# Substitutions in a nanobody against FeoA

The target is FeoA, a small bacterial protein involved in ferrous iron transport.

Target sequence: MIFRSRRAAKALAHHEHEIGCTSLCCAKSGQSLCVTRLCGGANECAKLRELGVREGALVTVLQHGTPILIRIDGARFGIGQSAAENVLCDVIG

Starting nanobody: EVQLVESGGGLVQPGGSLRLSCAASGRTFSSLGMGWFRQAPGKGRELVASIFKDGSITYYPDSVEGRFTISRDNAKRMVYLQMNSLRAEDTAVYYCAADDGDGGFVDYNYWGQGTQVTVSS

This is the structural model for those sequences.
């Protein structure tokens, strides 16, 4: 059970226990990631979630850079630097 | 209201490239999400690329297999679709569309008249 009891204090800093946590803008080509948080504006985050870029989504990084190219569920996304900074992920492979 | 006019369609050989343009007039273009759709004879319209109002995010369905690139120039009120490695199955009428909601690309309310792309030897 992932629990948030100490997360209010750590929300000021981030999730403390994640090994390999990164923002999408720092991911490398070939990495596999899991989206953990969307920190952008509320309307834009809602639209991203409708397209499949949401908490729990499994991401493959196709090409590092600006924009970063990723794949989720067979669809490709090009994510610009500022938007990628607002997509937080766990590195899983 | 928003008016969209596509151009750049035509006949091209398999393996070739084509760049479609979409000129927008009316409401503030920089607040619109944009997309390209295509419709082959006897089929429904299919989204092939989308772009946020500020260009920060693009989306491509798996069906275009990384061969298409959408871009926008907000100062010129233009949206482009670069199509590479074209195949016969890409033959369709291509439509530019705009989402006037929050600048995303989910609910397209405005449509152009379309431009024909034919890929044939």
């Amino acid at each position: 059970m992932i629990f948030r009891s100490r997360r209010a204090a750590k929300a000021l800093a981030h999730h403390e226990h994640e090994i390999g946590c990164t923002s999408l803008c720092c991911a490398k080509s070939g990495q596999s990631l899991c989206v953990t948080r969307l920190c952008g504006g509320a309307n834009e985050c809602a639209k991203l979630r409708e397209l499949g870029v949401r908490e729990g989504a499994l991401v493959t990084v196709l090409q590092h850079g600006t924009p970063i190219l990723i794949r989720i569920d067979g669809a490709r996304f090009g994510i610009g630097q500022s938007a990628a900074e607002n997509v937080l992920c766990d590195v899983i492979g | 209201e928003v008016q969209l006019v596509e151009s750049g369609g035509g006949l091209v050989q398999p393996g070739g490239s084509l760049r479609l343009s979409c000129a927008a007039s009316g409401r503030t273009f920089s607040s619109l999400g944009m997309g390209w759709f295509r419709q082959a004879p006897g089929k429904g319209r299919e989204l092939v690329a989308s772009i946020f109002k500020d260009g920060s995010i693009t989306y491509y369905p798996d069906s275009v297999e990384g061969r298409f690139t959408i871009s926008r120039d907000n100062a010129k009120r233009m949206v482009y679709l670069q199509m590479n490695s074209l195949r016969a199955e890409d033959t369709a009428v291509y439509y530019c569309a705009a989402d006037d909601g929050d600048g995303g690309f989910v609910d397209y309310n405005y449509w152009g008249q379309g431009t024909q792309v034919t890929v044939s030897s």

Numbering runs sequentially along each chain, with no antibody scheme. The site on FeoA combines a helix, around N43 to L51, with a strand running from A75 to I79. The nanobody's S56, T58 and Y60 form backbone hydrogen bonds with target G80, G78 and R76, while its F52 and CDR3 loop lie against the helix. All structures and binding changes here are computed predictions, not laboratory measurements.

## CDR2 and CDR3 at the helix

The first step is F52H/S56K, in CDR2. F52 rests against target E44 and L48, and S56 pairs its backbone with target G80. The variant ranks worse than the starting design and has no reliable placement on FeoA. Histidine may cover the leucine less well than phenylalanine does, but the lysine could also be responsible.

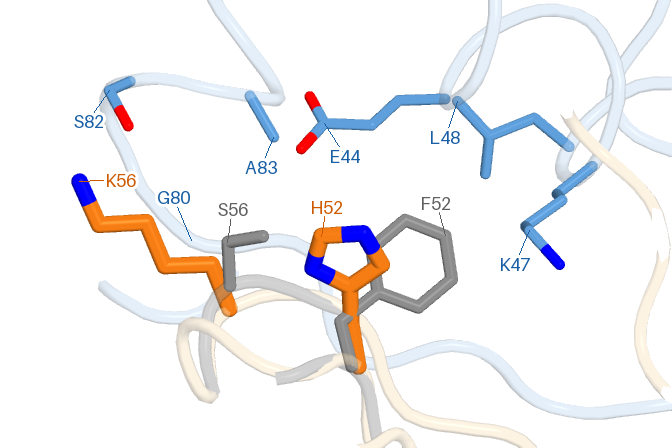
F52H/S56K laid onto the earlier pose, with old side chains in gray, new ones in orange and target residues, including E44, L48 and G80, in blue. Dashes in these pictures mark polar contacts in a single prediction; the description keeps to bonds found in a majority of the models.

D102Q/G104V alters CDR3, where D102 lies against target K47 and G104 only grazes it. The pair is predicted to diminish binding, so the starting design stays. No dependable complex emerges. Losing a negative charge near the lysine or stiffening the loop with valine might each contribute.

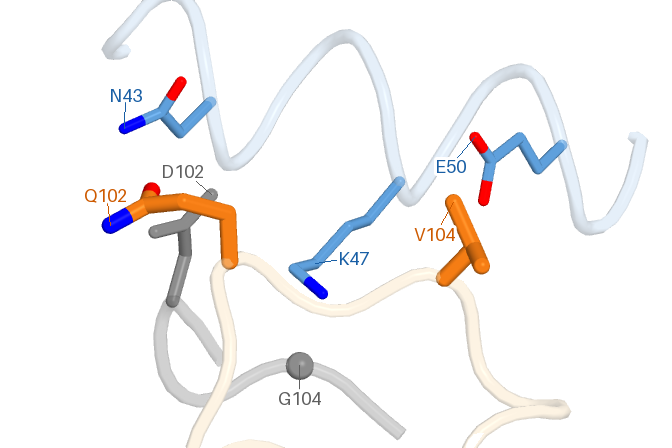
D102Q/G104V overlaid on the earlier pose, near target N43, K47 and E50.

D102N/G104S replaces the same two neighbours of target K47. Predicted affinity increases, and this becomes the best design so far. N102 has no persistent partner, while S104 hydrogen-bonds to target E50. A hydroxyl suits that carboxylate and may explain the gain, although the two substitutions are not separated.

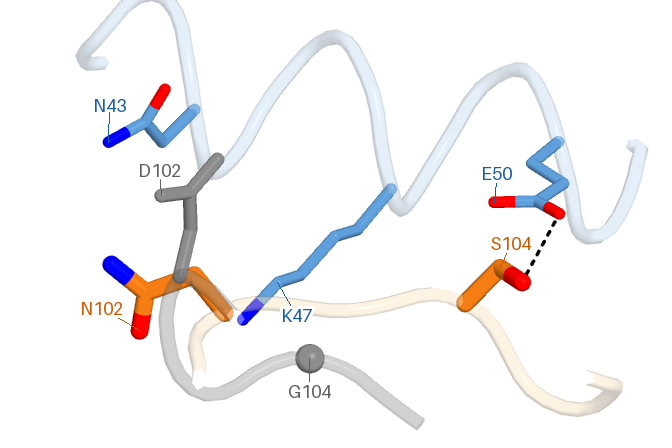
D102N/G104S beside target N43, K47 and E50.

## The strand edge and the CDR3 loop

On that background comes T58Y/N102Q. T58 hydrogen-bonds to the backbone of target G78 through both its own backbone and its side chain; N102 has no regular contact. Predicted affinity is far lower, and the binding arrangement becomes uncertain. Tyrosine probably holds its hydroxyl too far out to replace threonine's, though glutamine may share the blame.

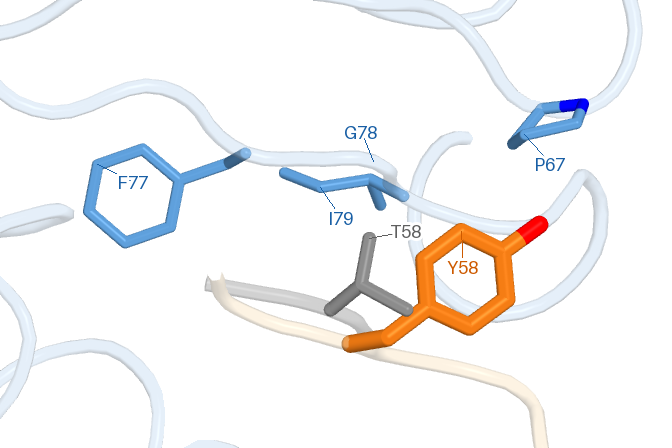
T58Y with target P67, F77, G78 and I79.

The next step is I57R/G103Y. I57 sits against target L48, I79 and A83, whereas G103 makes no lasting contact. This variant ranks far worse and cannot be placed with confidence. Arginine would bring charge into a hydrophobic patch, and tyrosine could restrict a loop shape that glycine allows.

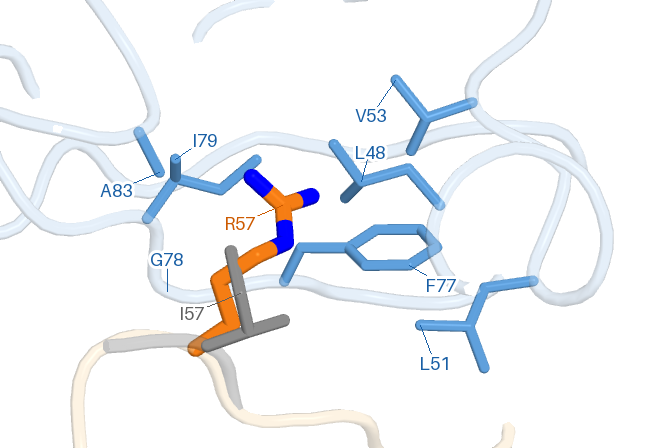
I57R superimposed on the earlier pose, among target L48, I79 and A83.

N102V changes only the asparagine, which has no consistent partner on FeoA. The substitution is predicted to be very harmful. There is no trustworthy pose, and direct contacts do not explain the loss. Perhaps this position needs a polar side chain to face solvent or support the loop.

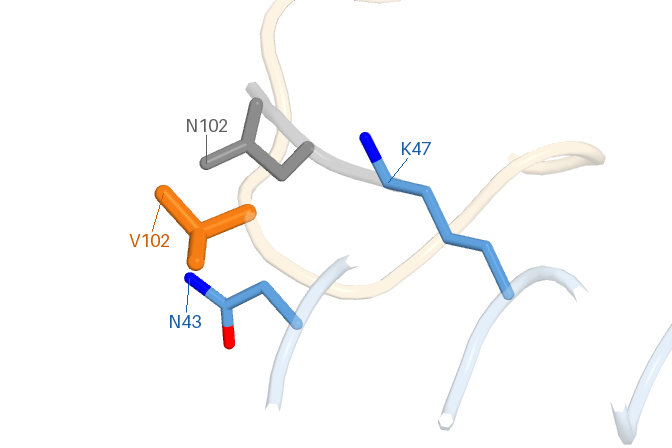
N102V on the earlier pose, near target N43 and K47.

T58K, also made alone, replaces the threonine bonded to target G78. Predicted affinity decreases sharply, leaving no well-defined complex. Lysine retains the backbone groups needed for strand pairing, so the loss suggests that threonine's short hydroxyl-bearing side chain, or its preference for strands, matters here.

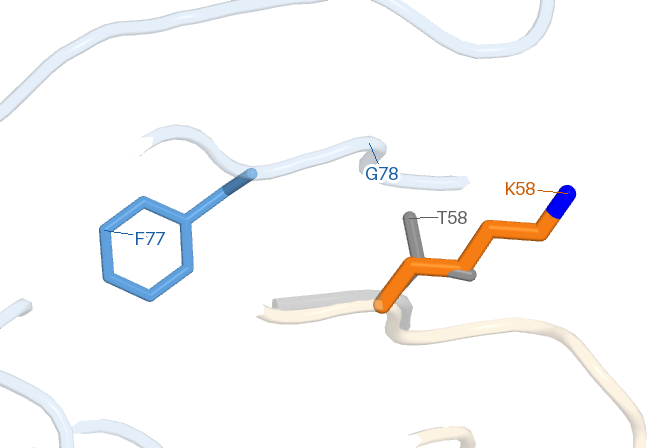
T58K laid onto the earlier pose beside target F77 and G78.

S56Y/N102K combines a change at the backbone partner of target G80 with another at the unengaged asparagine. The result ranks far below the best design so far, with its placement unresolved. Tyrosine may crowd the end of the strand, or the new lysine may be repelled by target K47.

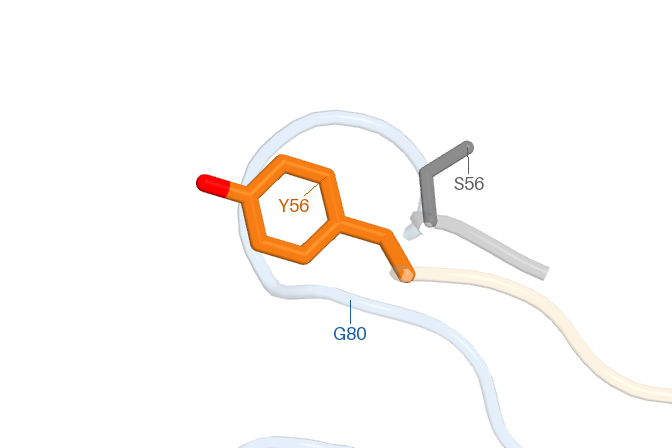
S56Y overlaid on the earlier pose next to target G80.

In T58W/V106K, the threonine facing target G78 changes along with V106, which just brushes target E50. Together they are predicted to be harmful, and no new contacts can be assigned reliably. Tryptophan lacks threonine's hydroxyl, as lysine did at position 58, but the effect of K106 cannot be separated out.

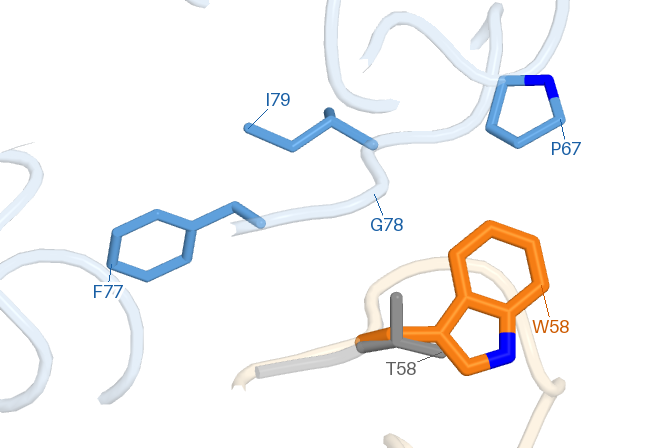
T58W near target P67, F77, G78 and I79.

## The patch between helix and strand, and its rim

I57V/N102T shortens the isoleucine touching target L48, I79 and A83 and replaces the contact-free asparagine. This step is predicted to boost binding greatly, and both substitutions are carried forward. V57 keeps L48 and I79 but no longer reaches A83; T102 still has no stable contact. Valine may seat more easily beside the strand, while threonine keeps position 102 small and polar. The contacts at these positions do not explain so large a gain, and neither substitution can take sole credit.

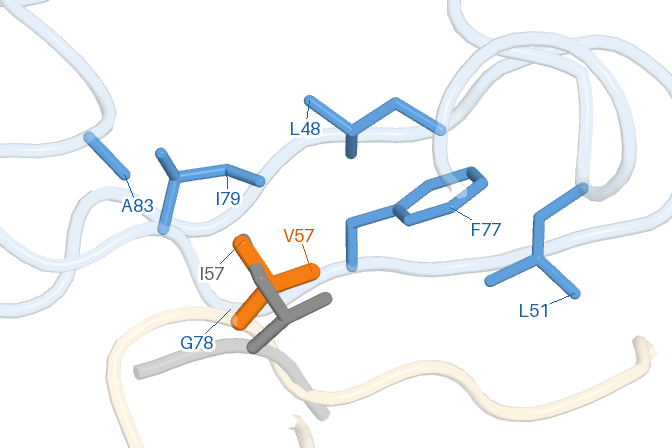
I57V among target L48, I79 and A83.

Next is S104G/V106W. In the updated complex, S104 only skims target A46 and E50, while V106 lies against K47 and E50 and bonds to E50 through its backbone. Predicted affinity is lower. G104 has no regular partner, and W106 spreads over target F3, K47, E50 and L51 without that backbone bond. Nanobody F105 gains contact with K47, but nanobody D99 loses its salt bridge to it. The added surface plausibly fails to repay the lost polar interactions.

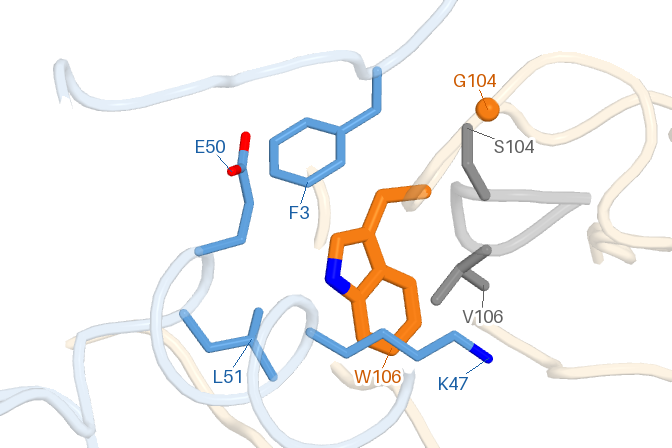
S104G/V106W with target F3, K47, E50 and L51.

V57Y/G101E replaces the valine on target L48 and I79 and a glycine whose backbone bonds to target N43. The combination is predicted to diminish binding severely, and yields no convincing pose. Tyrosine may be too large for the space, and glutamate may disturb the bend of CDR3.

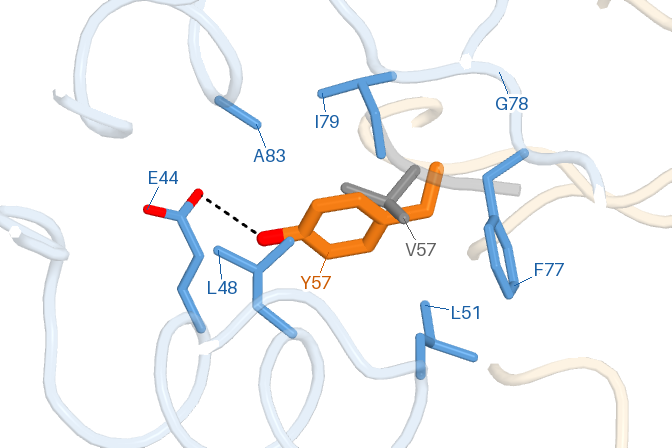
V57Y amid target L48, L51, F77 and I79.

F52A removes the ring that now covers target E44, K47 and L48. It ranks far worse, and the nanobody's position becomes uncertain. As a lone substitution, it points to the ring itself: a methyl group presumably cannot cover the leucine and the nonpolar stems of the two charged residues.

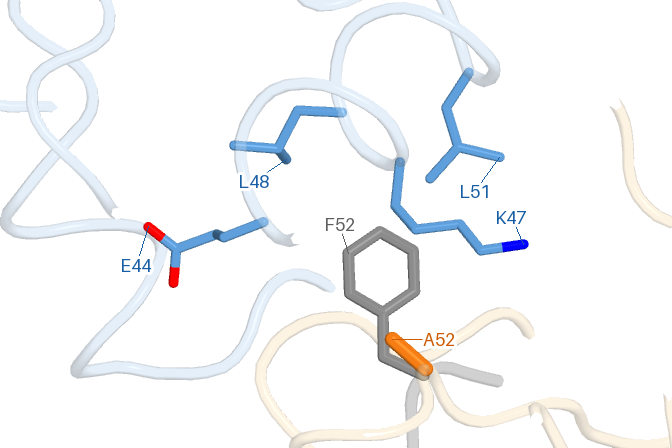
F52A facing target E44, K47, L48 and L51.

V57P/G101A returns to the valine against target L48 and I79 and the glycine bonded to target N43. Predicted affinity falls steeply, with no credible arrangement to inspect. Proline could distort the segment that pairs with FeoA's strand, and even alanine might hinder a turn that relies on glycine.

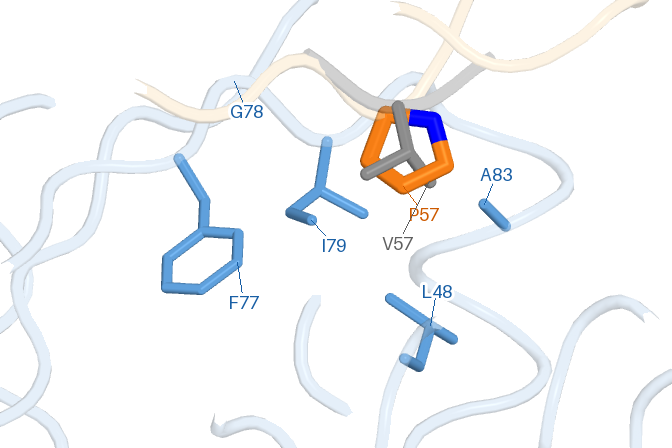
V57P placed on the earlier pose, near target L48, G78 and I79.

## CDR3 at the end of the helix

V106I adds a carbon to the residue that contacts target K47 and E50 and has a backbone bond to E50. The substitution is predicted to be helpful and joins the best design so far. I106 preserves those interactions and also reaches target L51, although nanobody F105 loses its contact with E50. Isoleucine appears to extend the hydrophobic contact without displacing the backbone.

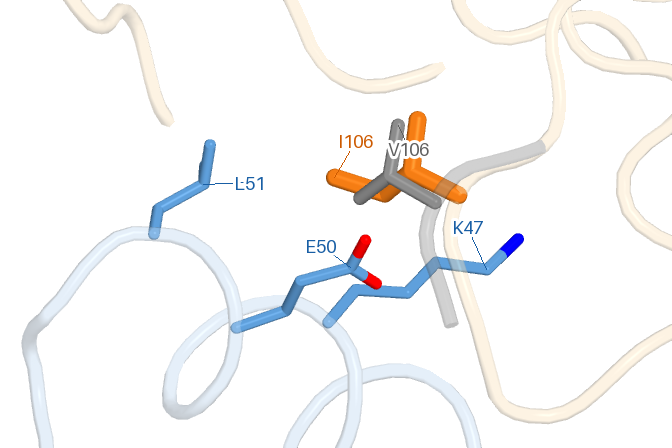
V106I against target K47, E50 and L51.

I106L moves the branch point of the side chain touching target K47, E50 and L51. Leucine ranks worse, so isoleucine stays. L106 touches only E50 and loses the backbone bond to it; farther away, nanobody D62 loses its backbone bond with target G74. Because the two side chains are isomers, shape is the likely cause.

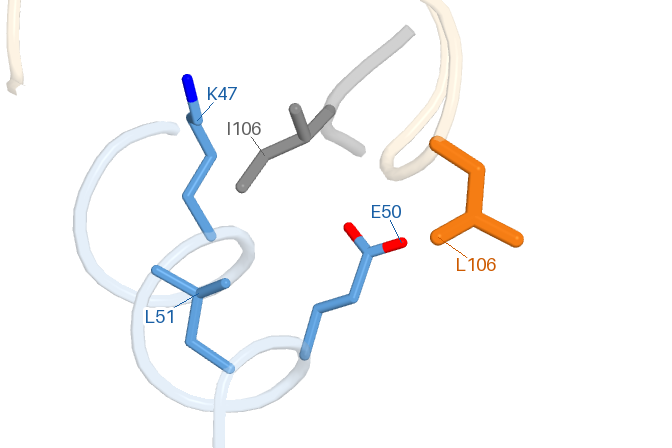
I106L alongside target K47, E50 and L51.

## The whole interface

The best design overall carries I57V/D102T/G104S/V106I. It ranks far better than the start, and its interface is predicted with confidence.

Final nanobody: EVQLVESGGGLVQPGGSLRLSCAASGRTFSSLGMGWFRQAPGKGRELVASIFKDGSVTYYPDSVEGRFTISRDNAKRMVYLQMNSLRAEDTAVYYCAADDGTGSFIDYNYWGQGTQVTVSS

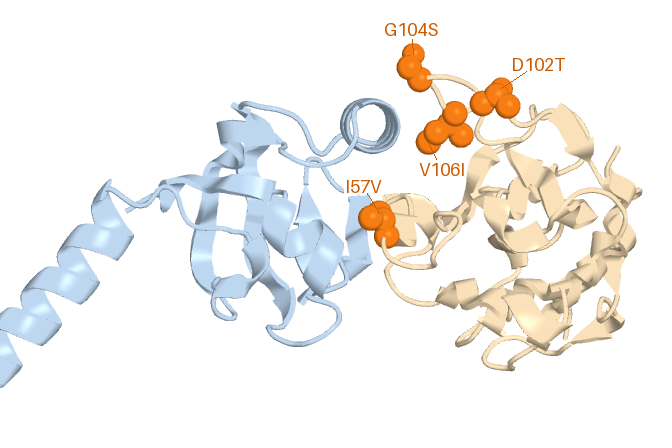
The final complex, with FeoA in pale blue, the nanobody in pale orange and side chains that differ from the start as orange spheres.

The predictions favor a binder that pairs with FeoA's strand while covering the neighbouring helix. Nanobody S56, T58, Y60 and D62 make backbone bonds to target G80, G78, R76 and G74, and nanobody Y59 rests on L51, A75 and F77. Salt bridges link nanobody K53, D62 and D99 to target E44, R71 and K47, respectively.

The favored side chains are phenylalanine at 52, a compact hydrophobic residue such as valine at 57, threonine at 58 and isoleucine at 106. Small polar residues at 102 and 104 accompany the gains, though they arrived only in paired substitutions.

Single substitutions argue against alanine at 52, lysine at 58, valine at 102 and leucine at 106. Less directly, the paired steps argue against bulk at 56, 58 or 106, against charge, an aromatic ring or proline at 57, and against replacing G101. Extra contact is predicted to pay best when it leaves the backbone hydrogen bonds and salt bridges intact.